# Editing a minibinder against a Bacteroides DUF1896 domain-containing protein

The target was a DUF1896 domain-containing protein from Bacteroides.

Target sequence: MQQVKLQELSYYELYLLNYLKEYHPEKVDDIDFIKERSDNAAILFEKSRLDGKTVMDAQEIAMKELMRGLHFSKHYLILTIIKDEFEKEVPDDKVLLLIKKMESNFNSIFAKYTLSDDFEQSSDYHSLYIELTGEITLYLEKYGI

Starting binder: FAELLVEIVKKFGAEAPSMPAEDVEYMVDQILEIVEEDIDEFTEEQLEEIYEILQEALEEANQ

Computed backbone of the complex, before any changes:
């Protein structure tokens, strides 16, 4: 059965753009980053196929490059915390405003950790979650929504 | 953003004749979803170009 996943340059660019919109919105306007990463993925797919890899293996190699350094999302973690722990306190239409207002506080916390692609599987993930939750709690107690 | 999506759609249009029909349909569906979600980001000219390319790709895929 032919895989629905596409191996064309437009596919990699579209996939990356969609992923960045949801998980790394700060990167969605970085046209050079999107084009360079997508070009590299397409080149790796072609090279892997010429080297005798299956379509599936070549696609896995290409996607690994496309997504390198992007698997952990600071934005998504913060959204998850607000939705799960502060749903009653923060109306849906105020979530992005709160994230923007607290940007420097969050960045100070994130700087303490190495946010690699496998960070969600590390023991530090729970510590980061708790620290972000506490910071949001303190901010809301002091300033409100 | 809008300019980047138009560039992606143009590349898709050039690639589509060599693609399986199901892959063409997947790309069309994904592009339309993005356009509809952020429709205010596009000029009328950009939308017309996007829709023309998508329609042509689907017509060729269904031959």
């Amino acid at each position: 059965m032919q895989q629905v996943k596409l191996q064309e340059l437009s596919y990699y660019e579209l996939y990356l753009l969609n992923y960045l919109k949801e998980y790394h919105p700060e990167k969605v306007d970085d046209i050079d980053f999107i084009k360079e990463r997508s070009d590299n993925a397409a080149i790796l797919f072609e090279k892997s196929r010429l080297d005798g890899k299956t379509v599936m293996d070549a696609q896995e190699i290409a996607m690994k490059e496309l997504m390198r350094g992007l698997h952990f999302s600071k934005h998504y973690l913060i959204l998850t915390i607000i939705k799960d722990e502060f749903e009653k306190e923060v109306p849906d239409d105020k979530v992005l405003l709160l994230i923007k207002k607290m940007e420097s506080n969050f960045n100070s916390i994130f700087a303490k950790y190495t946010l690699s692609d496998d960070f969600e599987q590390s023991s530090d993930y729970h510590s980061l979650y708790i620290e972000l939750t506490g910071e949001i709690t303190l901010y809301l107690e002091k300033y409100g929504i | 953003f809008a300019e980047l999506l138009v560039e992606i759609v143009k590349k898709f249009g050039a690639e589509a004749p060599s693609m399986p029909a199901e892959d063409v349909e997947y790309m069309v569906d994904q592009i339309l979803e993005i356009v509809e979600e952020d429709i205010d980001e596009f000029t009328e000219e950009q939308l017309e170009e996007i829709y023309e390319i998508l329609q042509e790709a689907l017509e060729e895929a269904n031959q």

All structures and changes in binding were predicted by a computational model rather than measured.

## E to Q at position 7, I to K at position 34

This mutant gave a large predicted loss against the starting binder, which remained the running best. Binder E7 had formed a salt bridge with target K35, and binder I34 had rested against target L14 and N18. The mutant could not be placed reliably, perhaps because it both removed a charge pair and put a charge beside a hydrophobic leucine.

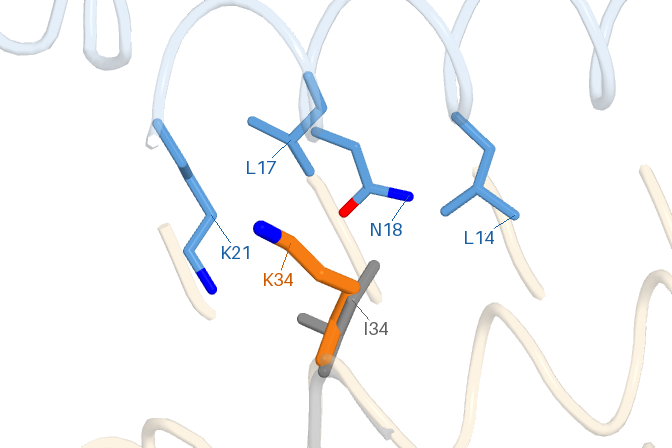
I to K at position 34, overlaid on the earlier pose, with the old side chain gray, the new one orange and target L14, L17, N18 and K21 blue. Dashes in these pictures mark polar contacts in a single prediction; the text follows the consensus of the predictions, so the two can differ.

## E to N at position 15, A to P at position 21

The modelled interface deteriorated, and its geometry became uncertain. Binder E15 had hydrogen-bonded to the backbone and side chain of target S10, while binder A21 had no consistent contact. Asparagine may have been too short for those bonds, or proline may have disturbed the second helix.

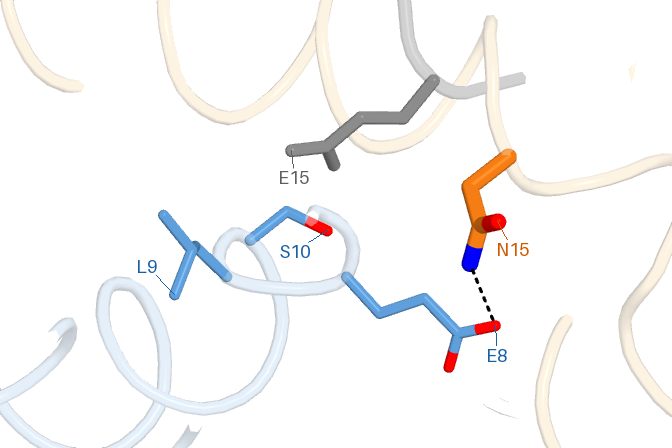
E to N at position 15, beside target E8, L9 and S10.

## I to A at position 8, D to E at position 23

A large predicted loss followed, with no dependable placement. Binder I8 had lain against target S10, E13 and L14, and binder D23 against target L6. Alanine probably left the first patch underfilled, although neither edit was tested alone.

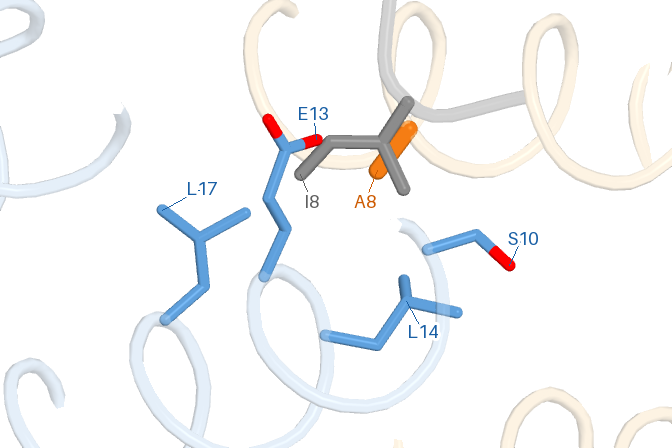
I to A at position 8, near target S10, E13, L14 and L17.

## F to M at position 1, D to N at position 38

These edits brought a predicted gain and were carried forward. Binder M1 kept the phenylalanine's contact with target L17 but not with K21. Binder N38 only grazed target K21, giving up a salt bridge, and binder D23 loosened from target L6. These diminished contacts did not explain the gain.

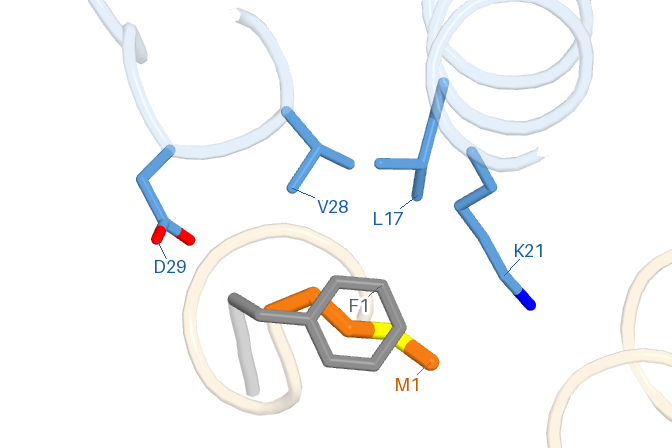
F to M at position 1, with target L17, K21, V28 and D29.

## L to I at position 5, E to D at position 37

Against the new running best, the modelled interface deteriorated sharply, leaving the binding mode unresolved. Binder L5 had only brushed target L14, and binder E37 had no steady partner, so the contacts offered little explanation.

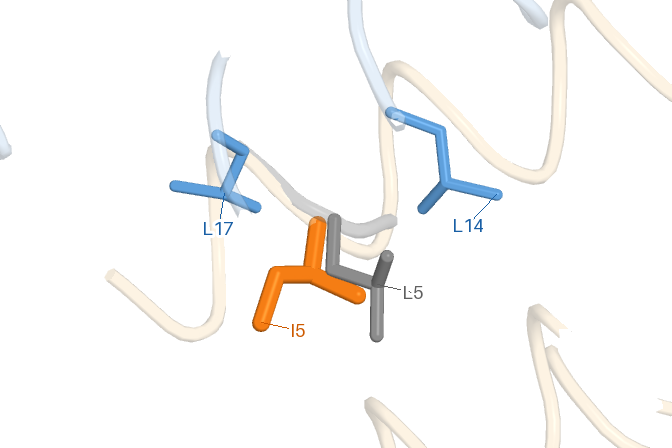
L to I at position 5, overlaid on the earlier pose beside target L14 and L17.

## E to N at position 15, E to D at position 37

The result was a large predicted loss without a trustworthy pose. Binder E15 had hydrogen-bonded to target L9 and S10, which asparagine might not reach. Both edits had appeared in earlier predicted losses, so either could have contributed.

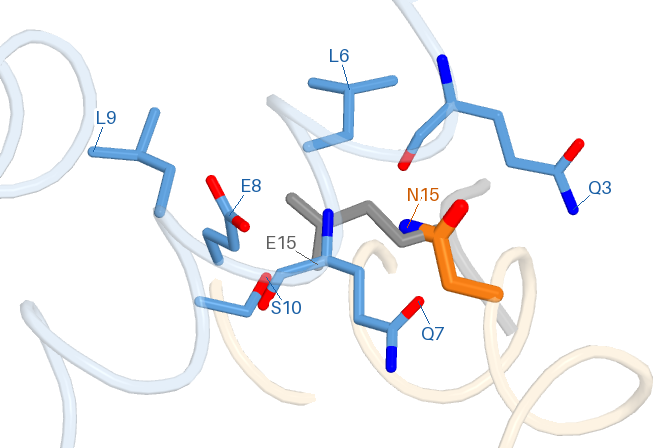
E to N at position 15, near target E8, L9 and S10.

## E to N at position 7, M to T at position 27

The modelled interface deteriorated greatly, and no clear arrangement emerged. Binder E7 had paired with target K35, while binder M27 had covered target S10, Y11 and L14. Asparagine lacked the charge for that pairing, and small, polar threonine probably covered the patch poorly.

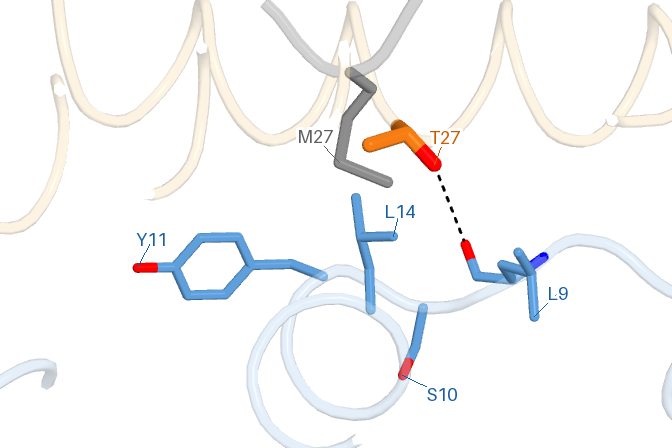
M to T at position 27, with target L9, S10, Y11 and L14.

## I to N at position 8, F to S at position 12

This pair produced a large predicted loss and an uncertain pose. Binder I8 had contacted target S10, E13 and L14, while binder F12 had skimmed target S10. Making both polar plausibly removed hydrophobic surface needed for the interface or the binder's own fold.

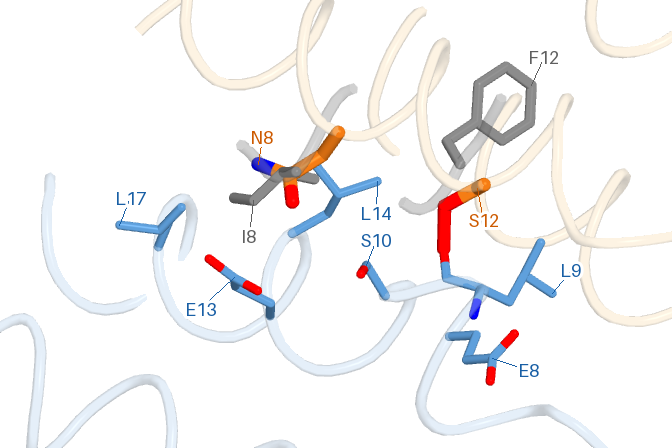
I to N at position 8 and F to S at position 12, near target S10, E13 and L14.

## E to R at position 15, S to D at position 18

The predicted loss was large, and the mutant's position was unresolved. Binder E15 had sat near the like charge of target E8, and binder S18 had touched target K5. Both edits offered complementary charges, but losing glutamate's hydrogen bonds to target L9 and S10 may have mattered more.

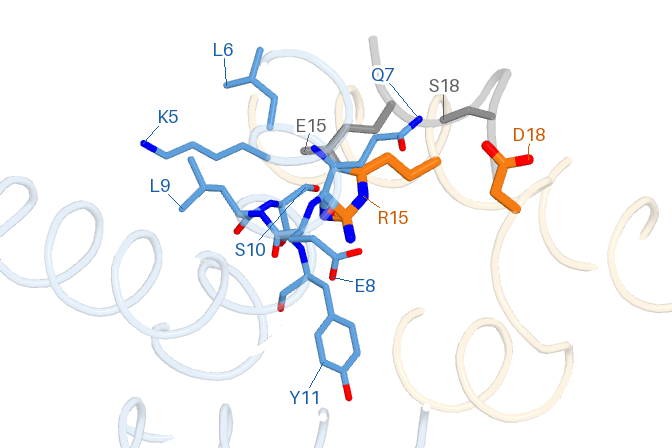
E to R at position 15 and S to D at position 18, near target K5, E8, L9 and S10.

## M to Y at position 27, I to L at position 31

Here the modelled interface deteriorated severely, with no reliable placement. Binder M27 had met target S10, Y11 and L14, and binder I31 had also met that leucine. A rigid ring and altered branching may have fitted this shared surface poorly.

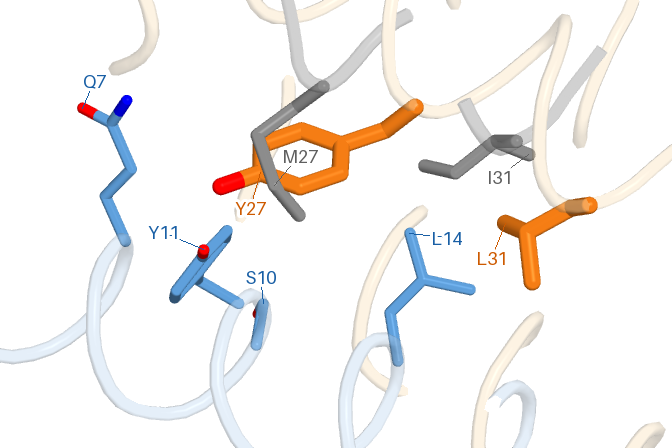
M to Y at position 27 and I to L at position 31, with target S10, Y11 and L14.

## M to R at position 1, D to P at position 23

The mutant showed a large predicted loss and could not be positioned with confidence. Binder M1 had leaned on target L17, while binder D23 had scarcely reached target L6. Proline may have distorted the second helix, and charged arginine may have suited the leucine less well.

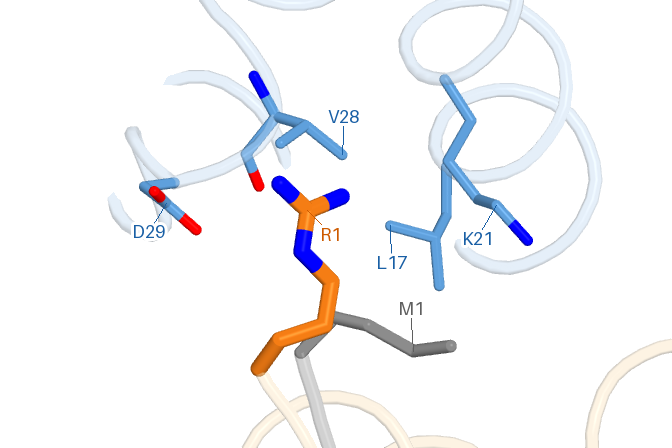
M to R at position 1, overlaid on the earlier pose near target L17 and K21.

## E to Q at position 15, D to H at position 23

A predicted loss resulted. Binder H23 reached target Y11, where aspartate had only grazed target L6, but binder Q15 held none of glutamate's contacts with target E8, L9 and S10. Since glutamine matches glutamate in length, the carboxylate itself may have mattered.

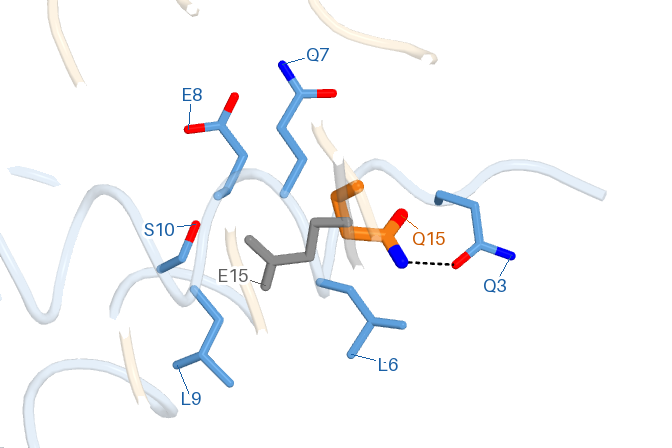
E to Q at position 15, beside target E8, L9 and S10.

## K to R at position 11, S to D at position 18

The modelled interface deteriorated. Binder R11 kept the salt bridge to target E13 and added a hydrogen bond to target S10, but no longer packed against E13. Binder D18 lost serine's contact with target K5. The lost packing may have outweighed the new bond.

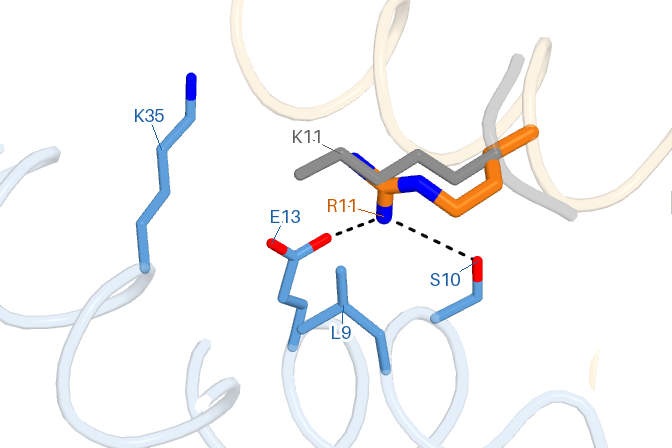
K to R at position 11, with target L9, S10, E13 and K35.

## L to I at position 5, M to Y at position 19

The modelled interface improved, making this mutant the running best. Binder I5 settled against target L14, which leucine had only brushed. Binder Y19 exchanged methionine's contact with target E8 for packing on target L9 and E46, with a hydrogen bond to the latter.

The pose shifted: binder E22 gained a salt bridge to target R49 and contact with V55, while binder D23 met target F45. Some packing on target S10, Y11 and E13 was lost. Reaching the additional surface may explain the predicted gain, which could not be assigned to either edit alone.

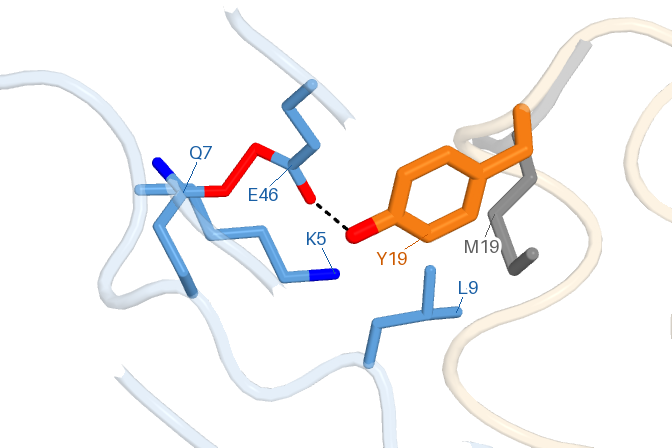
M to Y at position 19, with the old binder overlaid on the new pose near target L9 and E46.

## I to Y at position 8, I to L at position 34

These edits led to a large predicted loss. Binder Y8 lost target E13 and gained L9 and Y11, while binder L34 traded target Y15 and N18 for Y11. The pose moved, and binder M1 and L4 left target L17, suggesting that the bulky ring or altered branching displaced the first helix.

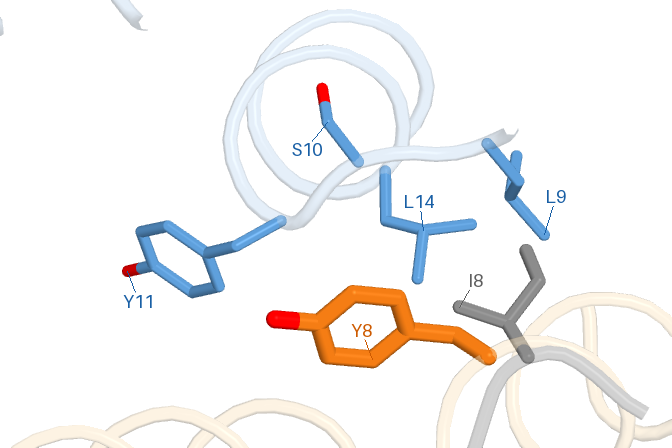
I to Y at position 8, with the old binder overlaid on the new pose near target L9, S10, Y11 and L14.

## I to L at position 8, M to L at position 27

This mutant yielded a predicted gain and became the running best. Binder L8 retained packing on target E13 and L14, and its backbone now hydrogen-bonded to target S10. Binder L27 kept target L9 and Y11 but released Y12 and F45, and binder Y26 lost a hydrogen bond to target Q59. A better fit of the first helix may have outweighed those losses.

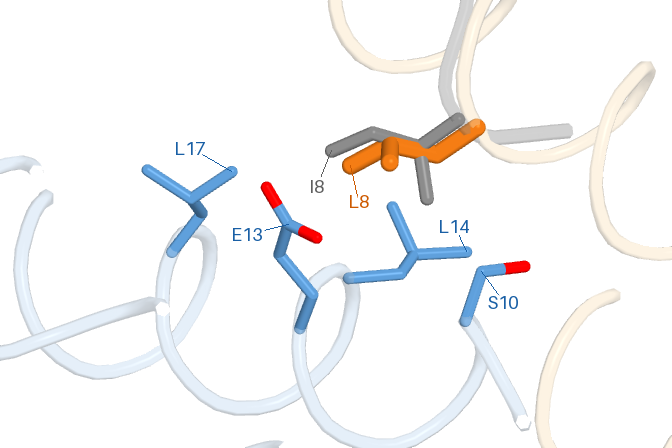
I to L at position 8, with target S10, E13, L14 and L17.

## L to M at position 27, Q to E at position 30

Predicted binding was essentially unchanged, and the edits were not kept. Binder M27 regained target Y12 and F45, and binder E30 added a hydrogen bond to target Y11, while binder I34 lost target Y15. This hinted that position 8 had driven the preceding gain, although the two present edits could have offset each other.

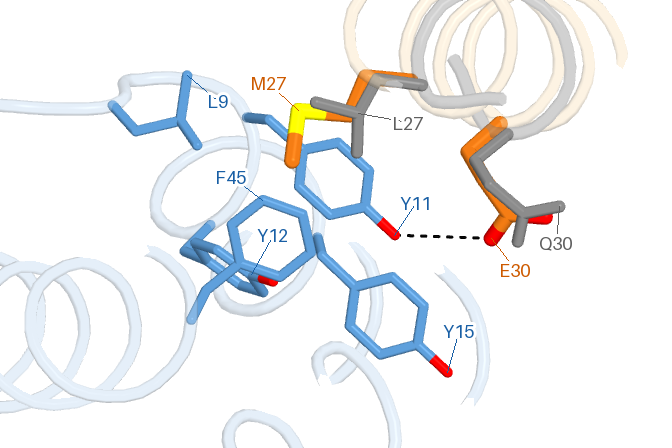
L to M at position 27 and Q to E at position 30, near target Y11, Y12 and F45.

## L to I at position 8, D to H at position 23

The modelled interface deteriorated sharply. Binder I8 lacked the backbone hydrogen bond to target S10. Binder H23 still touched target F45 but lost aspartate's salt bridge to target R49, and binder E22 lost its own bridge to that arginine. Either edit could have been responsible, and a salt bridge gained between binder K11 and target E13 apparently did not compensate.

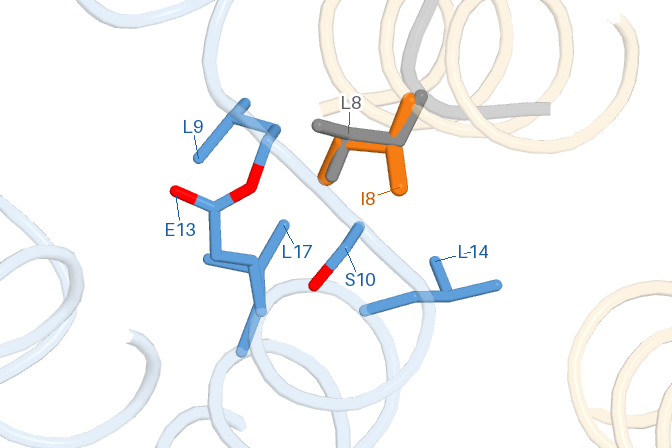
L to I at position 8, beside target S10, E13 and L14.

## The final design

The overall best carried F to M at position 1, L to I at position 5, I to L at position 8, M to Y at position 19, M to L at position 27 and D to N at position 38. Its interface was modelled with confidence and represented a large predicted gain over the start.

Final binder: MAELIVELVKKFGAEAPSYPAEDVEYLVDQILEIVEENIDEFTEEQLEEIYEILQEALEEANQ

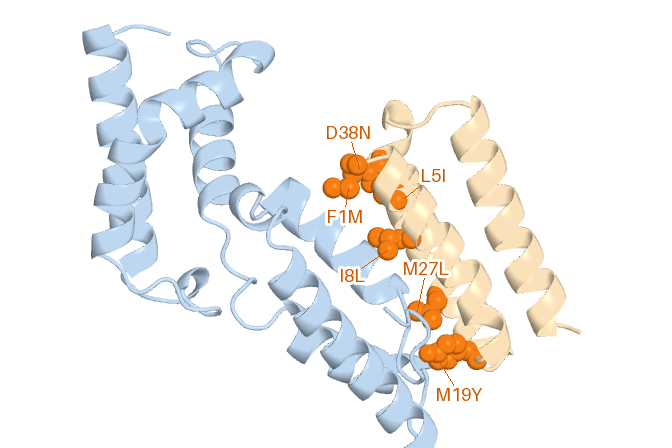
The final complex, with the target pale blue, the binder pale orange and side chains that differ from the start as orange spheres.

## What this target wanted from a binder

The predictions favored aliphatic side chains around target L9, Y11 and L14, supplied by binder I5, L8, L27, I31 and I34. Leucine appeared best at position 8, while position 27 seemed to accept leucine or methionine. Binder aromatics extended this surface, with F12 and Y19 against target L9, and Y26 against target V55, M56 and Q59.

Around that center, the favored design used glutamate at binder position 15 to hydrogen-bond with target S10, despite nearby target E8. Acidic binder residues 22 and 23 paired with target R49. Binder N38 hydrogen-bonded to target N18 and K21, and binder E41 formed a salt bridge with that lysine.

The predictions disfavored mutants with small, polar or aromatic residues at binder position 8, any tested replacement of E15, threonine or tyrosine at 27, lysine or leucine at 34, aspartate at 18 or 37, histidine at 23, or proline in the second helix. Because every edit came paired with another, these preferences remained inferences.